Side-chain swaps in a minibinder against a DUF2845 domain-containing protein

The target is a DUF2845 domain-containing protein from Betaproteobacteria, and the sequence used may represent a single domain. Its site is a set of strands carrying both hydrophobic and acidic side chains, bordered by loops and an acidic helical segment.

Target sequence: MFRTERLTARWLLALGLALGSAMVLAHEPVARCFLLDESTVRCRGASNDGDEMQGSRMEVIALDGATLLEGKLGVDSTWTFKKPAQPFYVLFDTGPGLQVTVEQEEITAPPRGRTPRWMRTP

Starting binder, 74 residues: QPPPSPELKAATRTLARQIQFLRRGRREYLDIEEARRALAVVKAEDPAIAERIKGRLRKYLSEEEFARLMEGVQ

Predicted structure:
């Protein structure tokens, strides 16, 4: 097996590995959440350099550590969920040691007149 | 490679929350002893992850606080 003759198979594998590796090697993750209404939350996750992170996992965690809800960021790098009845925080998990949380107290209505674009879609 | 243990998952979540409290100026929630215990758990399972988390914490801790964090973490 020569290195050059394995490049075609490695392109298919490298594409998958590169996507996974890029997510692991991303800059420090950031997350932000706002209320869409009294019972609905939308969160956006990205790297601190602005790169969108479609497919990255978010979880809603109870204060006792149980996962209440989980989902993945869509094409707009957002995830929308119904607010649970018990206290919680949001976990944006881009890999071990690369997690970010949003506390429930931080999740308010967006500032009037300064609603981010990702909050304005239906 | 093996999946992360429940202990590693809990420890990394604890550390992530500590980091976010620090970033947001909520230093009243800082618990160096809790962070030290969580880092010891992470280091025992994967030292590279522990170094990454230490690097993130160093951005927000004073030198004295960081030294306290490193006491007992080998």
């Amino acid at each position: 097996m020569f290195r050059t003759e394995r490049l075609t198979a490695r392109w298919l594998l490298a594409l998958g590995l590169a996507l996974g590796s890029a997510m692991v090697l991303a800059h420090e993750p950031v997350a932000r959440c706002f209320l869409l209404d009294e019972s609905t939350v939308r969160c956006r996750g990205a790297s601190n350099d602005g790169d969108e992170m479609q497919g990255s996992r978010m979880e809603v965690i109870a204060l006792d550590g149980a996962t209440l809800l989980e989902g993945k960021l869509g094409v707009d790098s957002t995830w929308t969920f119904k607010k649970p009845a018990q206290p919680f925080y949001v976990l944006f998990d881009t890999g071990p040691g690369l997690q970010v949380t949003v506390e429930q107290e931080e999740i308010t209505a967006p500032p009037r007149g300064r609603t981010p674009r990702w909050m304005r879609t239906p | 490679q093996p999946p992360p243990s429940p202990e590693l998952k809990a420890a990394t979540r604890t550390l992530a929350r500590q980091i976010q409290f620090l970033r947001r100026g909520r230093r009243e929630y800082l618990d160096i002893e809790e962070a030290r215990r969580a880092l010891a758990v992470v280091k025992a399972e994967d030292p590279a992850i522990a170094e990454r988390i230490k690097g993130r914490l160093r951005k927000y801790l004073s030198e004295e606080e960081f030294a306290r964090l490193m006491e007992g973490v080998q």

The binder meets this site with its first and third helices. All structures are models, and every effect on binding is computed from them rather than measured. Each mutant is made from, and compared with, the working design, meaning the best design up to that point.

(1) With tyrosine in place of Arg13, histidine in place of Phe21 and valine in place of Arg56, the binder underperforms severely in silico. In the starting design, Arg13 forms a salt bridge with target Glu59 and lies against Leu91, while Phe21 rests on target Glu103. Arg56 pairs with target Glu28 and hydrogen-bonds to the backbone of Gly97 and Gln99. The mutant cannot be placed reliably on the target. Lost charge pairing is a plausible cause, although no single swap can be blamed.

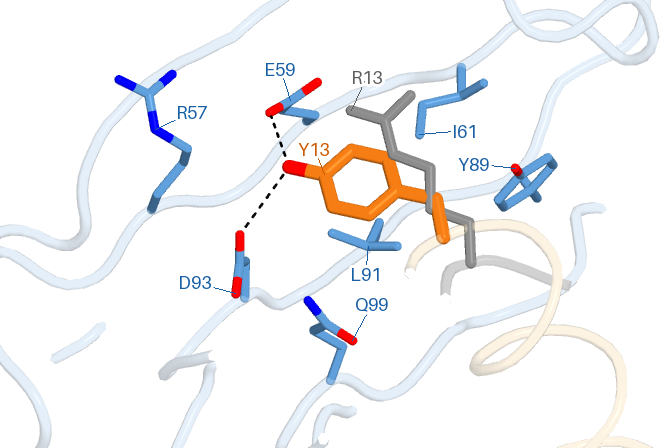
Tyrosine in place of Arg13 near target Glu59, Tyr89 and Leu91, with the old side chain gray, the new one orange and target residues blue. These views use one predicted model apiece and draw its polar contacts as dashes; the text follows the consensus of the predictions, so the two can differ.

(2) Histidine in place of Gln20, in the first helix, is predicted to be very harmful. The glutamine lies against target strand residues Val100 and Thr101, whereas the mutant has no dependable binding geometry. A rigid ring may fit this spot less readily than an amide side chain.

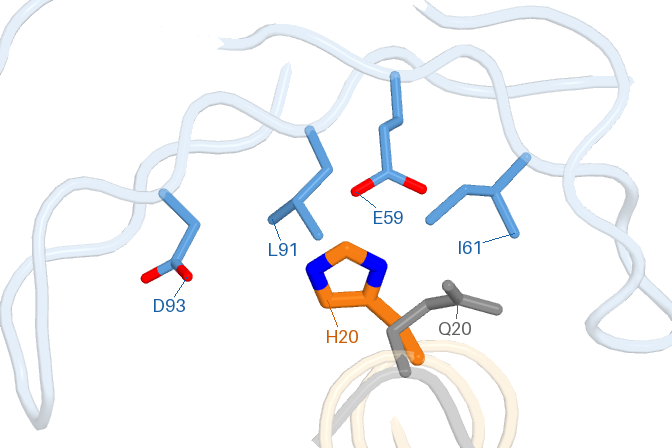
Histidine in place of Gln20, with the old binder overlaid on the new pose, near target Glu59, Ile61 and Leu91.

(3) Arginine in place of Ala16 gives a much lower predicted affinity. The alanine methyl group sits against target Gln99, and after the swap the binder's position becomes uncertain. There is probably too little room under the first helix for a long side chain here.

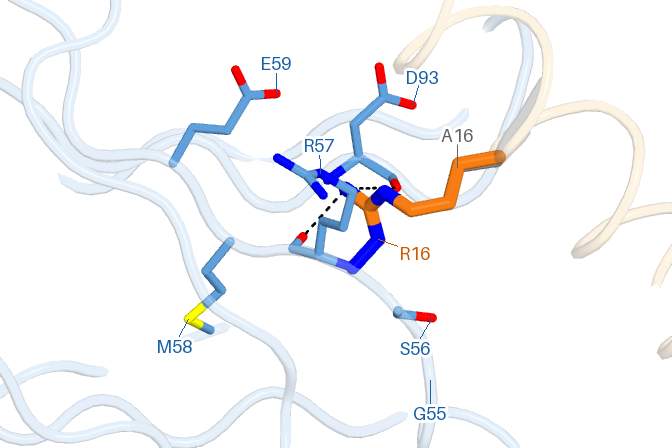
Arginine in place of Ala16, with the old binder overlaid on the new pose, near target Arg57, Glu59 and Asp93.

(4) The mutant with threonine in place of Ile49 outperforms the starting design in silico and becomes the working design. At this third-helix position, both side chains contact target Pro96, so the contacts do not explain the gain. A smaller, more polar residue may suit the edge of this target loop.

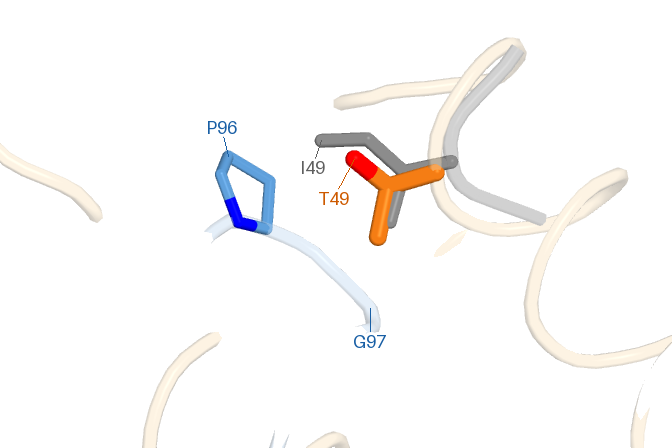
Threonine in place of Ile49, beside target Pro96 and Gly97.

(5) Alanine in place of Arg52 lowers predicted affinity sharply. The arginine reaches from the third helix to hydrogen-bond with the backbone of target Pro96 and lie along Gly97 and Leu98. Alanine keeps no lasting contact, which suggests that the reach of the side chain, and perhaps its hydrogen bond, helps hold this loop.

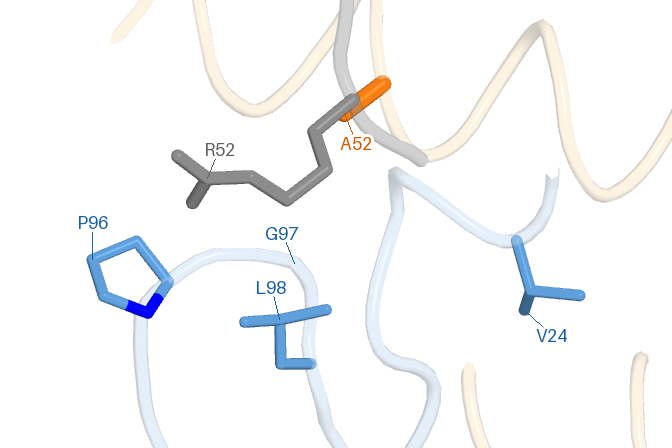
Alanine in place of Arg52, beside target Pro96, Gly97 and Leu98.

(6) Phenylalanine in place of Leu8, together with tryptophan in place of Phe21, is predicted to be helpful, and both first-helix swaps are kept. Neither residue at position 8 touches the target consistently at this stage, and Trp21 rests on target Glu103 as phenylalanine does. The larger indole may cover more surface, but its effect cannot be separated from that of Phe8.

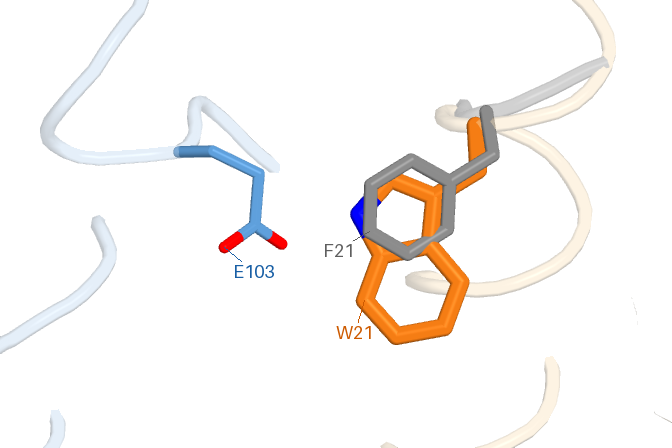
Tryptophan in place of Phe21, beside target Glu103.

(7) With arginine in place of Ala10, asparagine in place of Gln20 and valine in place of Tyr29, predicted affinity is higher, and all three enter the working design. Gln20 lies against target Val100 and Thr101 and bonds to the latter's backbone; the shorter Asn20 hydrogen-bonds to target Glu106 instead. Binder position 10 makes no regular contact either way, and loop position 29 loses a glancing touch on target Glu105. The redirected amide may contribute, though it is not tested alone.

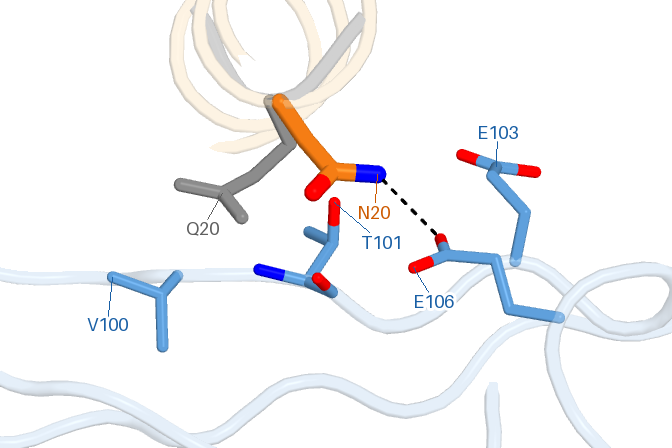
Asparagine in place of Gln20, near target Val100, Thr101 and Glu106.

(8) Tyrosine in place of Thr12 and serine in place of Arg13 are together predicted to be strongly harmful. Thr12 hydrogen-bonds to target Gln99, whereas tyrosine leans on that residue and bonds to target Asp93. Ser13 touches target Tyr89 but lacks arginine's Glu59 salt bridge and Leu91 contact. The binder shifts, bringing its Lys9 to target Glu59 and Thr67. These new contacts apparently do not make up for the original arrangement.

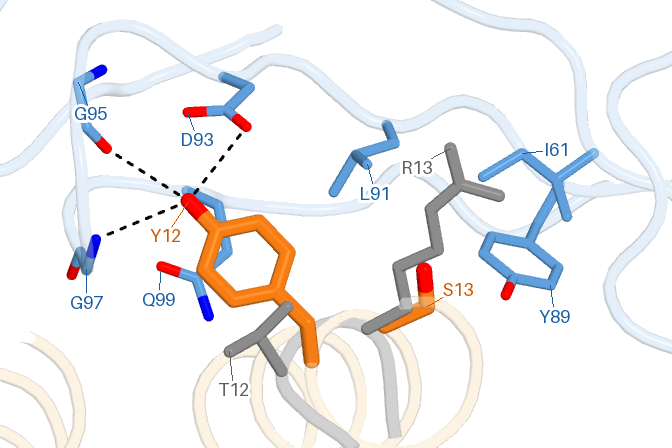
Serine in place of Arg13 and tyrosine in place of Thr12, near target Tyr89, Leu91, Asp93 and Gln99.

(9) Aspartate in place of binder Glu28, methionine in place of Leu61 and glutamate in place of Arg68 leave predicted affinity about the same and are not kept. The first two sit in loops and the third in the fourth helix, all without sustained target contact. Binder Lys59 gains a contact with target Leu25, to no evident benefit.

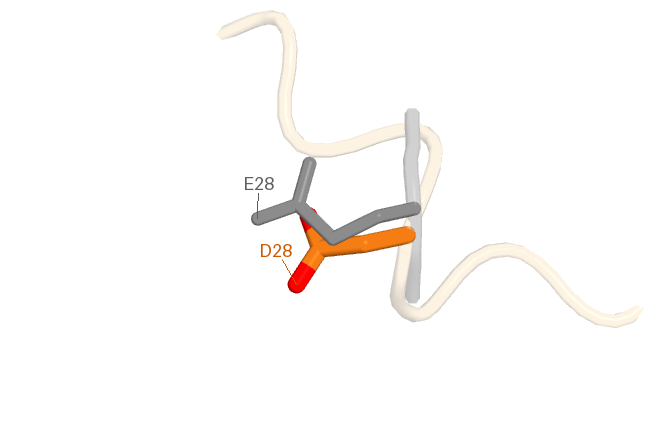
Aspartate in place of binder Glu28, with no target residue near enough to draw.

(10) Arginine in place of Lys9 is predicted to be harmless but brings no clear gain, so lysine stays. The swap preserves the positive charge at a first-helix position where neither residue engages the target steadily.

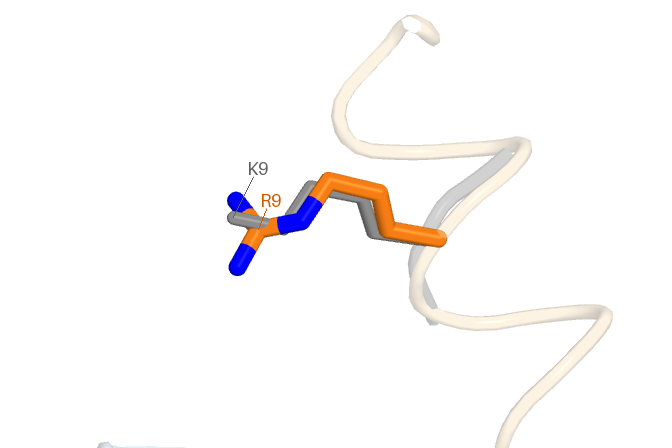
Arginine in place of Lys9, with no target residue in drawing range.

(11) A mutant carrying lysine in place of Arg17, alanine in place of Asn20 and tyrosine in place of Trp21 underperforms by a wide margin in silico. Arg17 lies across target Tyr89 and Thr101 and forms a salt bridge with Glu103; lysine merely rests against Glu103. Ala20 loses the bond to target Glu106 and only grazes Thr101, while Tyr21 scarcely reaches target Glu103. New contacts from binder Arg23 to target Val30 and binder Tyr60 to target Glu28 do not appear to compensate for this thinning along the first helix.

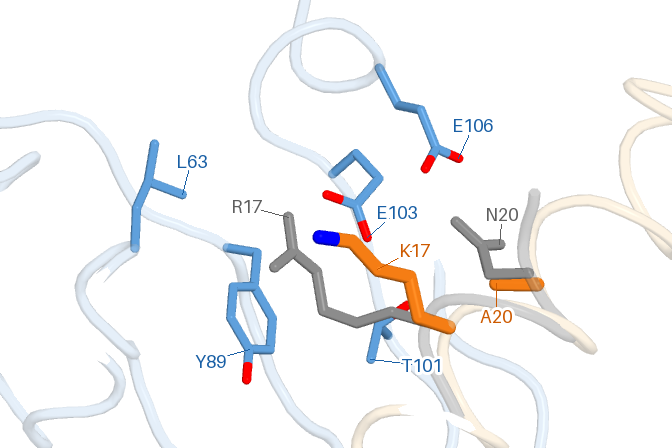
Lysine in place of Arg17 and alanine in place of Asn20, near target Tyr89, Thr101, Glu103 and Glu106.

(12) Alanine in place of Arg10, glutamine in place of Asn20 and isoleucine in place of Thr49, all starting residues, give a lower predicted affinity. The contacts offer little explanation. Gln20 keeps the bond to target Glu106 and adds packing and a backbone hydrogen bond at Thr101, Ile49 still meets target Pro96, and position 10 remains out of contact. The result agrees with the preference for threonine in mutant 4.

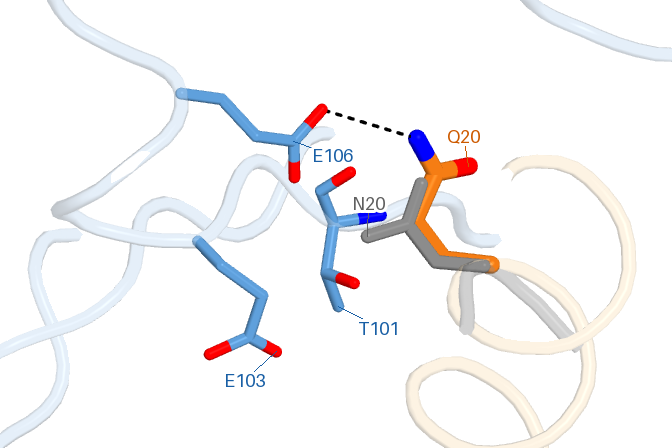
Glutamine in place of Asn20, near target Thr101, Glu103 and Glu106.

(13) The combination of leucine in place of Ala16, tryptophan in place of Arg17 and phenylalanine in place of Arg52 is predicted to be highly harmful. No trustworthy bound arrangement emerges. Leucine may crowd target Gln99, as proposed for arginine in mutant 3, and the aromatic rings cannot reproduce the salt bridge to target Glu103 or, in phenylalanine's case, the bond to the Pro96 backbone. Any of these could contribute.

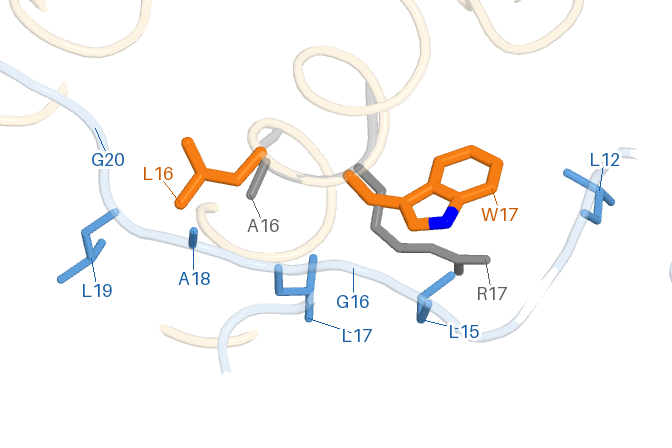
Tryptophan in place of Arg17 and leucine in place of Ala16, with the old binder overlaid on the new pose, near target Leu12, Leu15 and Leu19.

(14) With histidine in place of Arg13, leucine in place of Arg52 and tyrosine in place of Arg56, the mutant underperforms in silico. Packing survives: His13 meets target Leu91, Leu52 meets target Gly97 and Leu98, and Tyr56 meets target Glu28 and Leu98. However, the salt bridges and backbone hydrogen bonds made by these arginines disappear, suggesting that bulk replaces only part of what they supply.

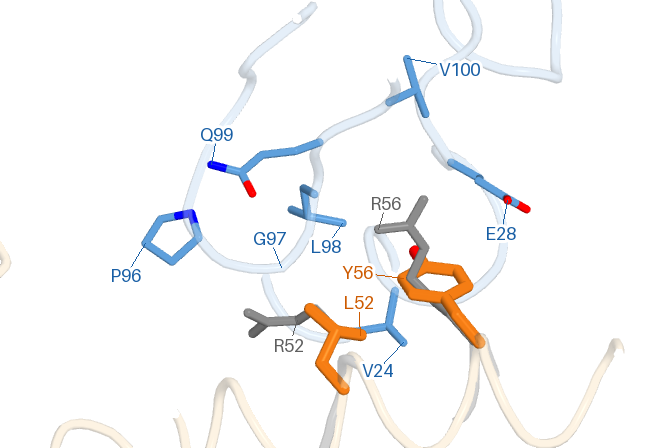
Tyrosine in place of Arg56 and leucine in place of Arg52, near target Glu28, Gly97 and Leu98.

(15) Glutamate in place of Thr14, glutamate in place of Val29 and asparagine in place of Arg56 make predicted affinity far lower. Binder positions 14 and 29 have no persistent contact before or after. Asn56 only brushes target Glu28 and Gly97, losing arginine's salt bridge and backbone bonds, and binder Arg52 no longer lies against Gly97. Shortening residue 56 is the likeliest cause, although added negative charge may also be unfavorable near an acidic site.

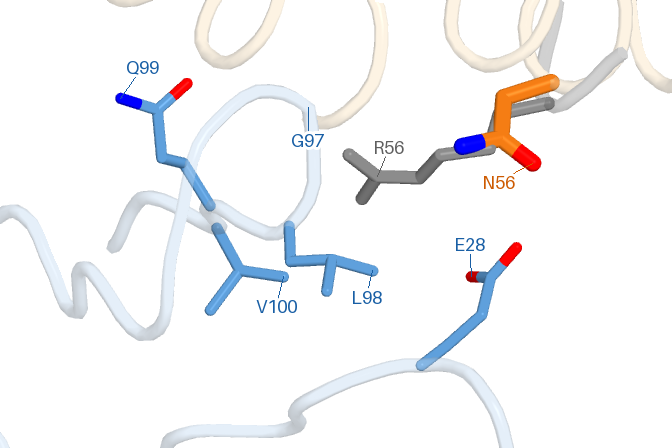
Asparagine in place of Arg56, near target Glu28, Gly97 and Gln99.

(16) Bearing tyrosine in place of Gln18, glycine in place of Ala35 and aspartate in place of Gly55, this mutant outperforms the working design in silico and replaces it. The swaps lie in the first, second and third helices, respectively, and none of these positions contacts the target consistently before or after. Binder Asn20 gains a hydrogen bond to the backbone of target Thr101, so the benefit may be indirect, and it cannot be assigned to one swap.

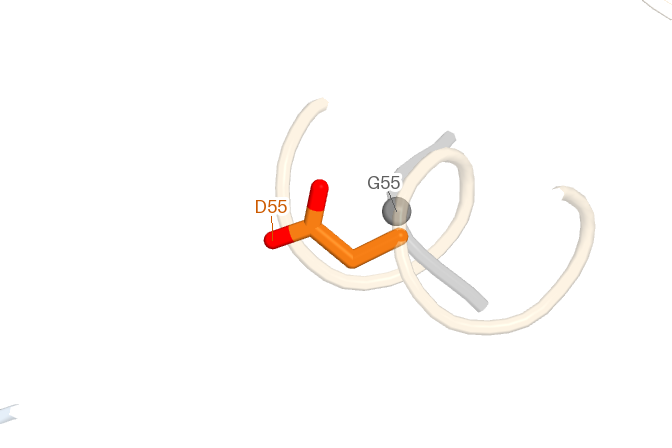
Aspartate in place of binder Gly55, with no target residue close enough to show.

The best design overall is mutant 16, which far outperforms the start in silico and has a confidently modelled interface. It carries Phe8, Arg10, Tyr18, Asn20, Trp21, Val29, Gly35, Thr49 and Asp55.

Final sequence: QPPPSPEFKRATRTLARYINWLRRGRREVLDIEEGRRALAVVKAEDPATAERIKDRLRKYLSEEEFARLMEGVQ

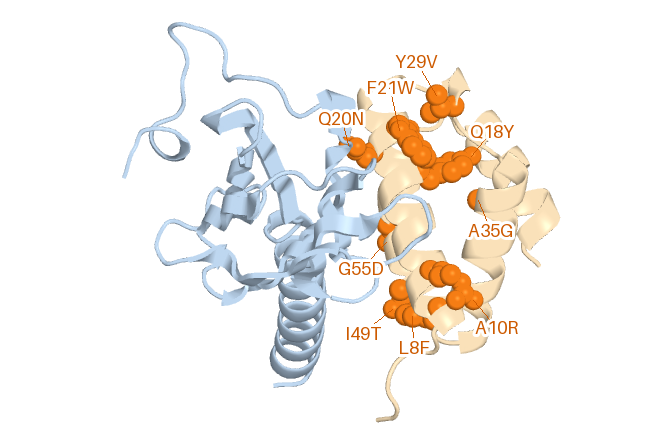
The whole final complex, with the target pale blue, the binder pale orange and side chains that differ from the start as orange spheres.

The predictions favor a binder that meets this acidic site with arginines able both to pack and to make polar contacts. On the first helix, Arg13 and Arg17 pair with target Glu59 and Glu103 while covering Leu91 and Tyr89. On the third, Arg52 and Arg56 hydrogen-bond to the target backbone between Pro96 and Gln99. In the final model, binder Arg23, Arg24 and Arg26 also pair with the target's Glu105 and Glu106 patch, and binder Lys59 with target Glu28, though no swap tests these positions.

Around the arginines, the favored binder has small Thr12 and Ala16 against target Gln99, a short amide at position 20 between target Thr101 and Glu106, a large aromatic at 21 over target Glu103, and Thr49 beside target Pro96, which binder Phe8 also reaches in the final model. Several of these preferences rest on combined swaps. The predictions disfavor bulk at binder position 16, histidine at 20, and replacement of the central arginines with shorter or uncharged residues, even where packing is retained.